# A nanobody against a Papilio odorant-binding protein

The nanobody covers a patch of general odorant-binding protein 83a-like from Papilio where helices, rich in charged side chains, meet loops bearing hydrophobic and aromatic ones.

Target: MQISAILICLLVIQGSQVHATFKRGILECVEESKVSPQLVLQVTSGNWDVREDYRLKVWALCLLLKAKMMSKDGVFHLDVALTGVPENERRTVDKAIDDCLYKTIHKPEETAWHFLRCYHKNHPKYSFL

Starting nanobody: DVQLVESGGGLVQPGGSLRLSCAASGRTYSSAYMGWFRQAPGKAREFVVAIFRSGRTDDAVSLEGRFTISRDNAKNTVYLQINSLRPEDTAVYYCASLTGYGPGLASNPSAYDYWGQGTLVTVSS

Computed backbone of the complex, before any changes:
Amino acid sequence: MQISAILICLLVIQGSQVHATFKRGILECVEESKVSPQLVLQVTSGNWDVREDYRLKVWALCLLLKAKMMSKDGVFHLDVALTGVPENERRTVDKAIDDCLYKTIHKPEETAWHFLRCYHKNHPKYSFL
Amino acid sequence: DVQLVESGGGLVQPGGSLRLSCAASGRTYSSAYMGWFRQAPGKAREFVVAIFRSGRTDDAVSLEGRFTISRDNAKNTVYLQINSLRPEDTAVYYCASLTGYGPGLASNPSAYDYWGQGTLVTVSS
């Protein structure tokens, strides 16, 4: 069983720039997207079976843009996503990303939300959240 | 930096078959797609087929399934099997690598980051 992105973040919160960036992105993107903070709390605590909400998709896109894992034209950058992944996890993470993104999705916010949900809903060992 | 080297091109008879190879080296773990393109003289580079890291494939509908991509992970090599060769298949065939996902990327030559030198396939009359 994988620890949710929220729990992983909480376990490693020690003032690290990675943790600070992660925490700041979650809250900044709530403000930018106007999504319900309660909905985001459910998602980041591991509940990916929430009702779809357009603002949640905008929130997802905001996160990936800030991490530079996506560009504004909707391209997901696998090389950027893998840069922060430990060497021994890269093959597993690589396959999981590919399983989620091999199909073309036209709208950037749909791609971003689909990636976050698809990748995290089975509680992977390595979490981006 | 991914380096790609194609091989296996040559002169073949109509109706024949040919297998092209693309040996990859360098940072191959960052490649989202490996693809084959071809370019006949005086024509634009044309998408043939791509393989994702998952093993799923995407091929050009107009080629009627005559082109099959596969890979051997142990050799970091991607193959293109060409069957039922026709004179219009005469072209330089290129292997390419792409590090991102997005709409239309696999079939768009401008999106690919790394390219091989090409290997010529000539189908005689």

Numbering runs sequentially along each chain, not by an antibody scheme, and every edit is on the binder. All structures and changes in binding here are predicted, not measured.

## CDR3 and its neighbours

The first mutant is S54T/T99V. In CDR2, S54 hydrogen-bonds to target D98; in CDR3, T99 pairs backbones with target L78 and rests against D79. As far as predicted binding goes, the pair is detrimental, and no reliable pose emerges. An added methyl at 54 or a lost hydroxyl at 99 could be responsible.

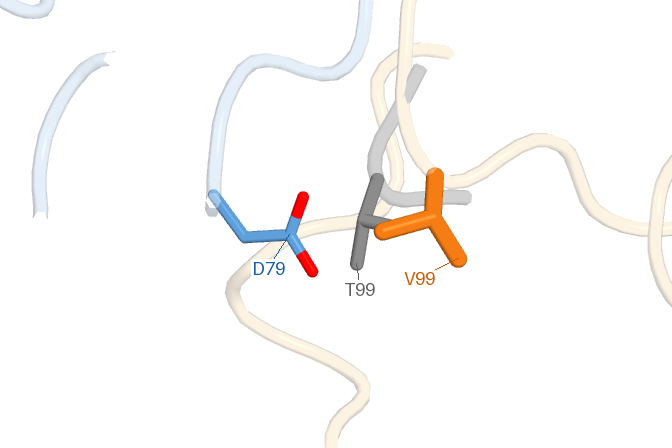
T99V near target D79, with the old side chain gray, the new one orange and target residues blue. Throughout, dashed lines are the polar contacts of just the one model drawn; the text follows the consensus of the predictions, so the two can differ.

In A32H/Y101K, CDR1's A32 only grazes target L78 and D98. CDR3's Y101 pairs backbones with target F76, hydrogen-bonds to D98 and nestles among F76, L78, D98, L101 and Y102. Consider this pair, which tends to worsen predicted binding. Its placement is uncertain; lysine may replace the ring poorly, or histidine may crowd position 32.

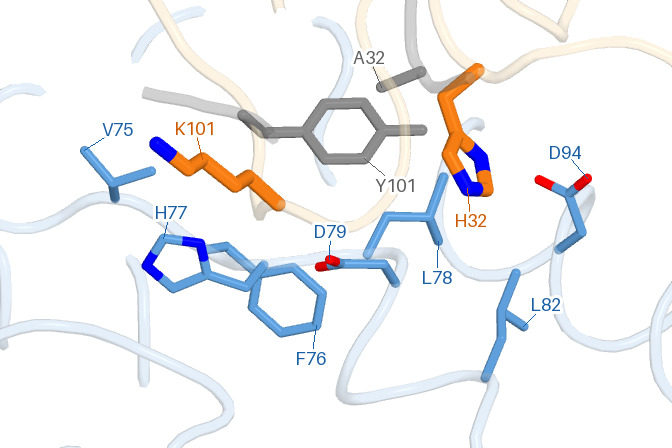
Y101K and A32H laid onto the earlier pose, near target F76, L78 and D94.

Y29H/Y101W/P103F changes that same tyrosine, along with CDR1's Y29, which touches target L82, and CDR3's P103, which meets target T104 and H106. So, this mutant versus the best design so far: it is predicted to bind more weakly. Without a dependable pose, overcrowding by the larger CDR3 rings is only a guess.

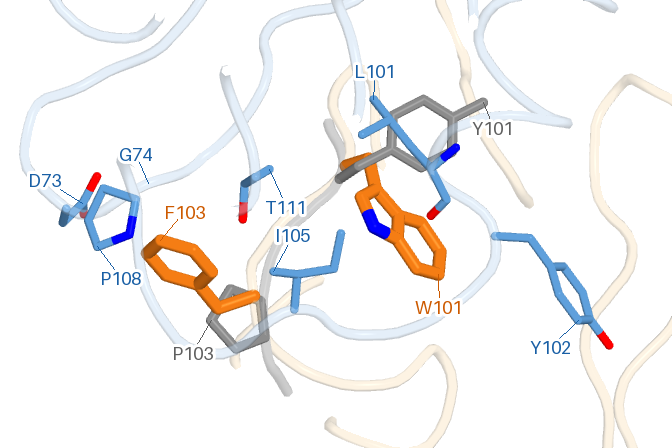
Y101W and P103F, with target L101, Y102 and I105.

T99R alone replaces the threonine beside target L78 and D79. Our model suggests that it enhances recognition of the target, and it is carried forward. Arginine keeps the backbone bond and forms salt bridges with target D79 and D94, so a long, positive side chain probably suits this acidic spot. The pose shifts, and binder R53 trades its salt bridge with target D94 for one with D98.

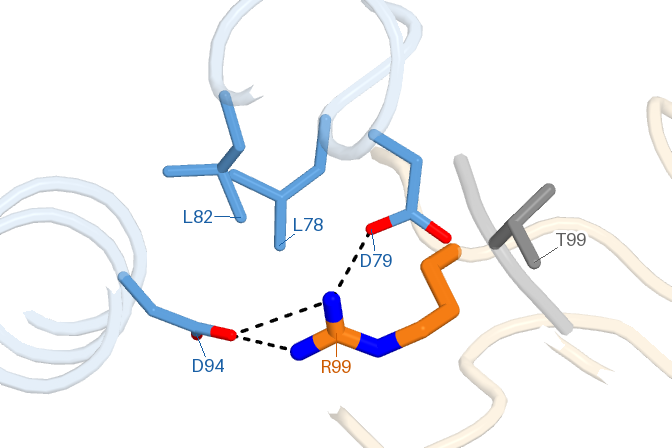
T99R among target L78, D79, L82 and D94.

## The helical face and its bordering loops

Next is S30G/R53L. CDR1's S30 has no consistent contact, while CDR2's R53 pairs with target D98. The predicted verdict on this mutant: an improved binder, so both edits stay. The pose shifts again, with G30's backbone hydrogen-bonding to target D94, L53 lying across target D94, K95 and D98, and binder Y29 reaching target R90. Glycine may allow a closer approach while leucine covers the carbon stems of charged side chains, but their contributions cannot be separated.

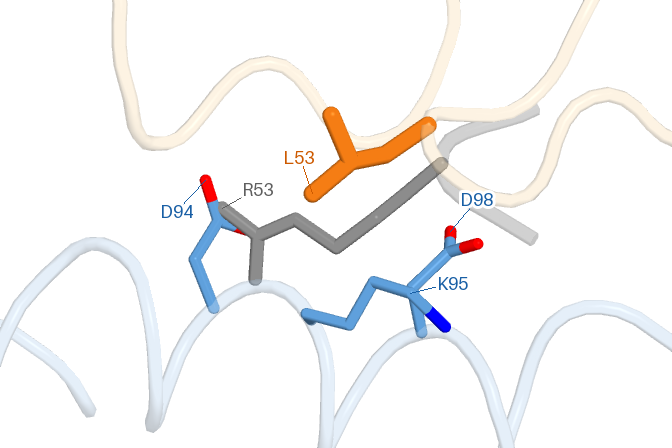
R53L beside target D94, K95 and D98, with the old binder laid onto the new pose.

G100L adds a side chain to a CDR3 glycine that brushes target F76 and L78. When introduced into this binder, it severely impairs predicted binding. No credible pose results, so the contacts offer no explanation for its failure in this particular design.

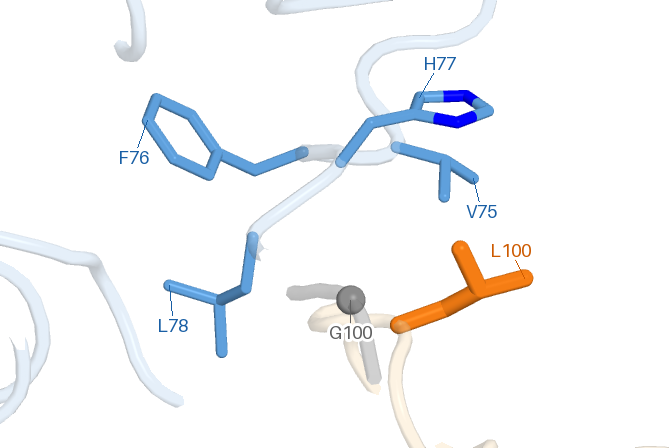
G100L beside target V75, F76, H77 and L78.

F52R/D58N/L105I follows. In CDR2, F52 leans on target D98 and Y102, and D58 has no regular partner; CDR3's L105 touches target V75. For predicted binding, the trio is beneficial and joins the best design so far. R52 forms a salt bridge with target D98 and hydrogen-bonds to the backbone of D98 and L101, while N58 stays free and I105 keeps target V75. Arginine's polar contacts are the likeliest reason, though no mutant isolates them.

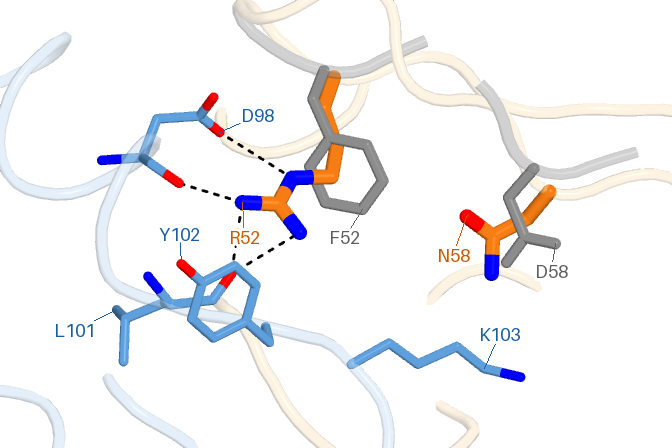
F52R and D58N, with target D98, L101, Y102 and K103.

S31M alters a CDR1 serine that just skims target L78. This edit tends to worsen predicted binding. Methionine finds no lasting partner, and although binder R56 gains a salt bridge with target D98, binder T28, Y29 and G30 lose their hydrogen bonds to target R91, R90 and D94. The larger side chain seems to unsettle CDR1.

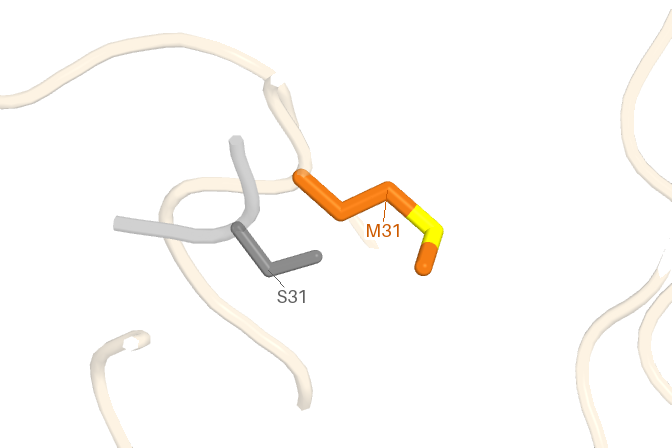
S31M, with no target residue close enough to draw.

R52W/L53Y replaces the arginine bound to target D98 and L101 and the leucine covering target D94, K95 and D98. Against the best design so far, this mutant is predicted to bind far more weakly, with no trustworthy pose. Tryptophan cannot make the salt bridge, and adjacent rings may be too bulky here.

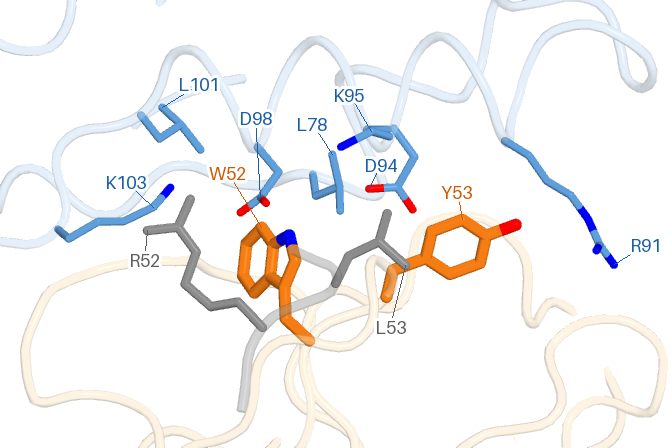
R52W and L53Y, with target D94, K95, D98 and L101.

## CDR1 and the target's charged side chains

A32Q/R99Q changes the alanine close to target L78 and D98 and the arginine paired with target D79. Our model suggests that this greatly hinders recognition, and it cannot place the binder with confidence. Glutamine lacks arginine's charge, and may also need more room than position 32 offers.

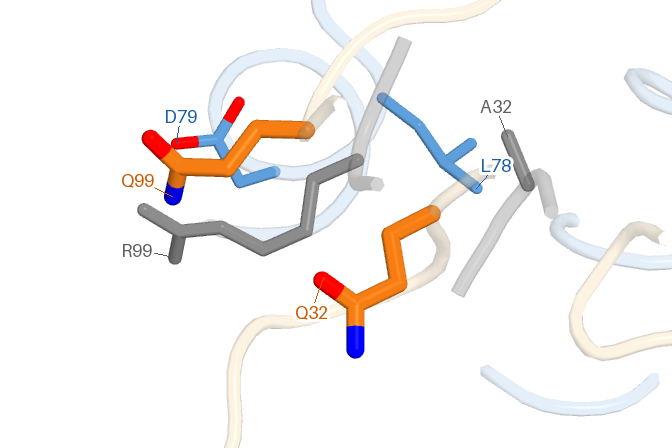
R99Q and A32Q near target L78 and D79.

In G30D/N108D, G30 bonds through its backbone to target D94, while CDR3's N108 makes no sustained contact. The computed verdict: a badly impaired binder. D30 presses against target D79 in place of the D94 bond, and D108 remains free. Binder Y29 leaves target L82, and binder R27 approaches the like-charged target R90. An aspartate among target aspartates plausibly pushes CDR1 out of position.

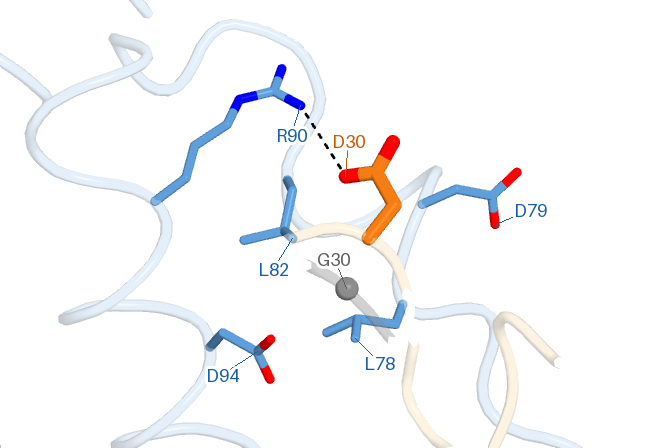
G30D among target D79, L82, R90 and D94.

Y29D/G30W replaces that glycine and the tyrosine that lies against target L82, R90 and R91 and hydrogen-bonds to R90. Introduced together, these edits sharply impair predicted binding. D29 hardly reaches target R90 despite its opposite charge. W30 contacts target D79, L82 and R90, but the D94 bond disappears and binder L53 loses target K95 and D98. Tryptophan's new contacts apparently cannot repay these losses.

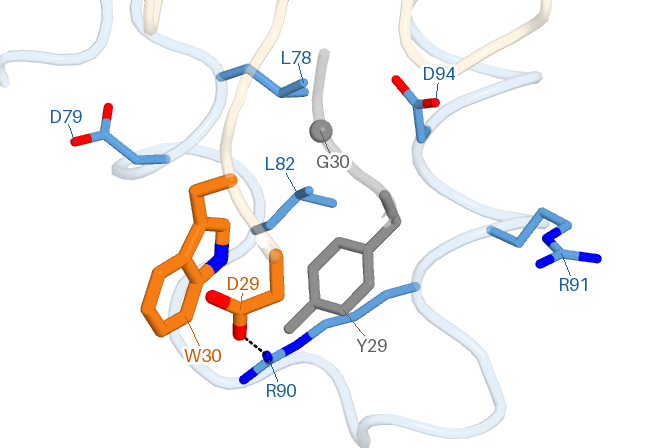
G30W and Y29D, with target D79, L82, R90, R91 and D94.

G30R/R99S/Y101K changes the residues that bond to target D94, D79 and D98, respectively. Where predicted binding is concerned, the combination is strongly detrimental. In a shifted pose, R30 scarcely meets target L78 and D79, and S99 keeps only its backbone bond. K101 forms salt bridges with target D94 and D98 but no longer packs against F76, and CDR1 loses its hydrogen bonds to target R90 and R91. New charge pairs do not seem to offset a disrupted fit.

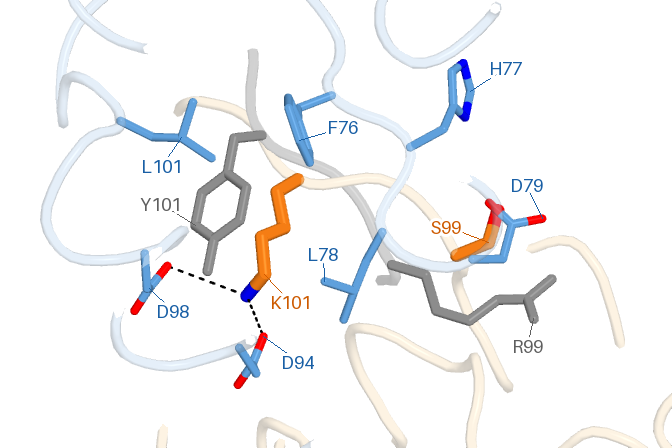
Y101K and R99S, with target F76, D79, D94 and D98.

## CDR3 along the target's backbone

R99Y/Y101V replaces the arginine paired with target D79 and the tyrosine seated among target F76, L78, D98 and L101. This pair tends to worsen predicted binding greatly. Both backbone pairings survive, but Y99 touches target D79 without a salt bridge, and V101 packs only against target L101, losing the hydrogen bond to D98. Backbone pairing alone appears insufficient.

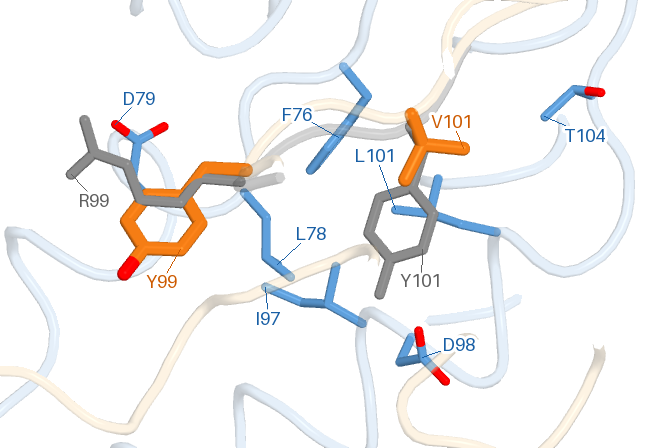
Y101V and R99Y, with target F76, L78, D79, D98 and L101.

N58Y/G100L changes N58, which has no stable contact, and G100, which lightly touches target F76, H77 and L78. Compared with the best design so far, this mutant is predicted to bind more tightly, and both edits are kept. L100 settles against target V75 and H77, plausibly burying hydrophobic surface, while Y58 finds no steady partner. G100L fared very poorly alone, so its effect probably depends on Y58 or on the intervening F52R/D58N/L105I edits. The contacts do not explain the reversal.

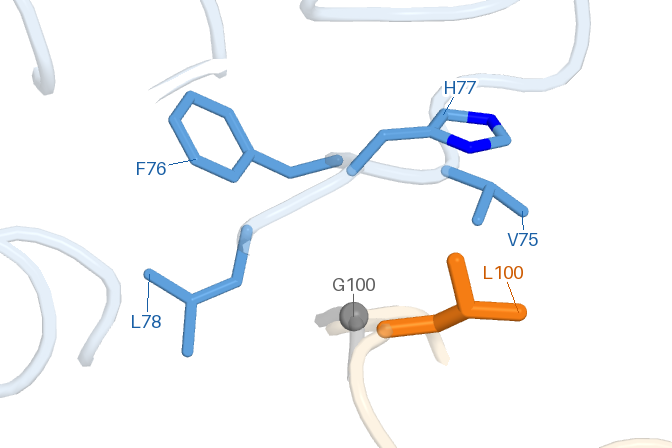
G100L next to target V75, F76, H77 and L78.

G30Y/A32M/Y101G enlarges the small residues near target D94 and L78 and strips the ring from beside target F76 and L101. Our model suggests that this severely hinders recognition, leaving no convincing pose. Crowding in CDR1 and a cavity at CDR3 could each contribute.

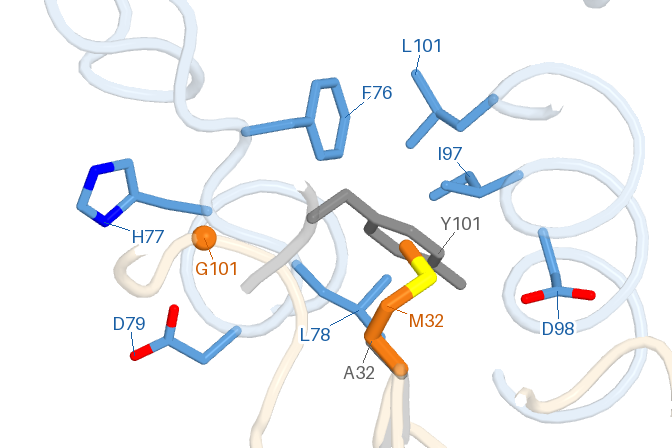
Y101G and A32M laid onto the earlier pose, near target F76, L78, D98 and L101.

In T28N/R99H, CDR1's T28 hydrogen-bonds to target R91, and R99 pairs with target D79. The predicted verdict: a much poorer binder. The pose shifts, N28 bonds to target R90 instead, and binder Y29 loses target L82 and R90. H99 makes backbone bonds with target L78 and D79 but no salt bridge, probably because histidine is shorter and mostly uncharged.

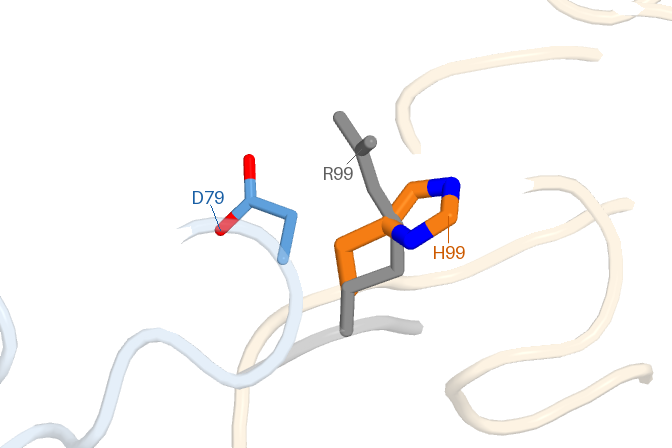
R99H beside target D79.

## What this target wants

The best design overall carries S30G, F52R, R53L, D58Y, T99R, G100L and L105I. It is predicted to bind far better than the start, with a confidently modelled interface.

Final nanobody: DVQLVESGGGLVQPGGSLRLSCAASGRTYGSAYMGWFRQAPGKAREFVVAIRLSGRTYDAVSLEGRFTISRDNAKNTVYLQINSLRPEDTAVYYCASLRLYGPGIASNPSAYDYWGQGTLVTVSS

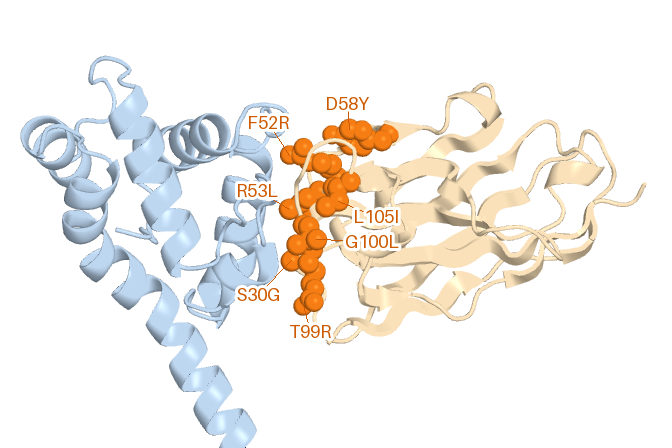
The final complex, with the target pale blue, the binder pale orange and side chains that differ from the start as orange spheres.

The predictions favor a CDR3 that pairs backbones with target F76 and L78, with arginine at binder position 99 for target D79 and tyrosine at 101 for hydrophobic packing and a hydrogen bond to target D98. Arginine 99 is the only gain shown by a lone edit; tyrosine 101 was only ever replaced alongside other edits. Leucine at 100 can cover target V75 and H77, but only in a suitable background.

In CDR2, they favor arginine at 52 and serine at 54 around target D98, and leucine at 53 across the helix, while binder R56 holds target Y102. In CDR1, they favor threonine at 28 for target R91, tyrosine at 29 for target L82, E87, R90 and R91, and glycine at 30 against target D94.

The predictions argue against larger side chains at binder positions 30 to 32, paired aromatics at 52 and 53, and giving up the charge at 99 or the ring at 101.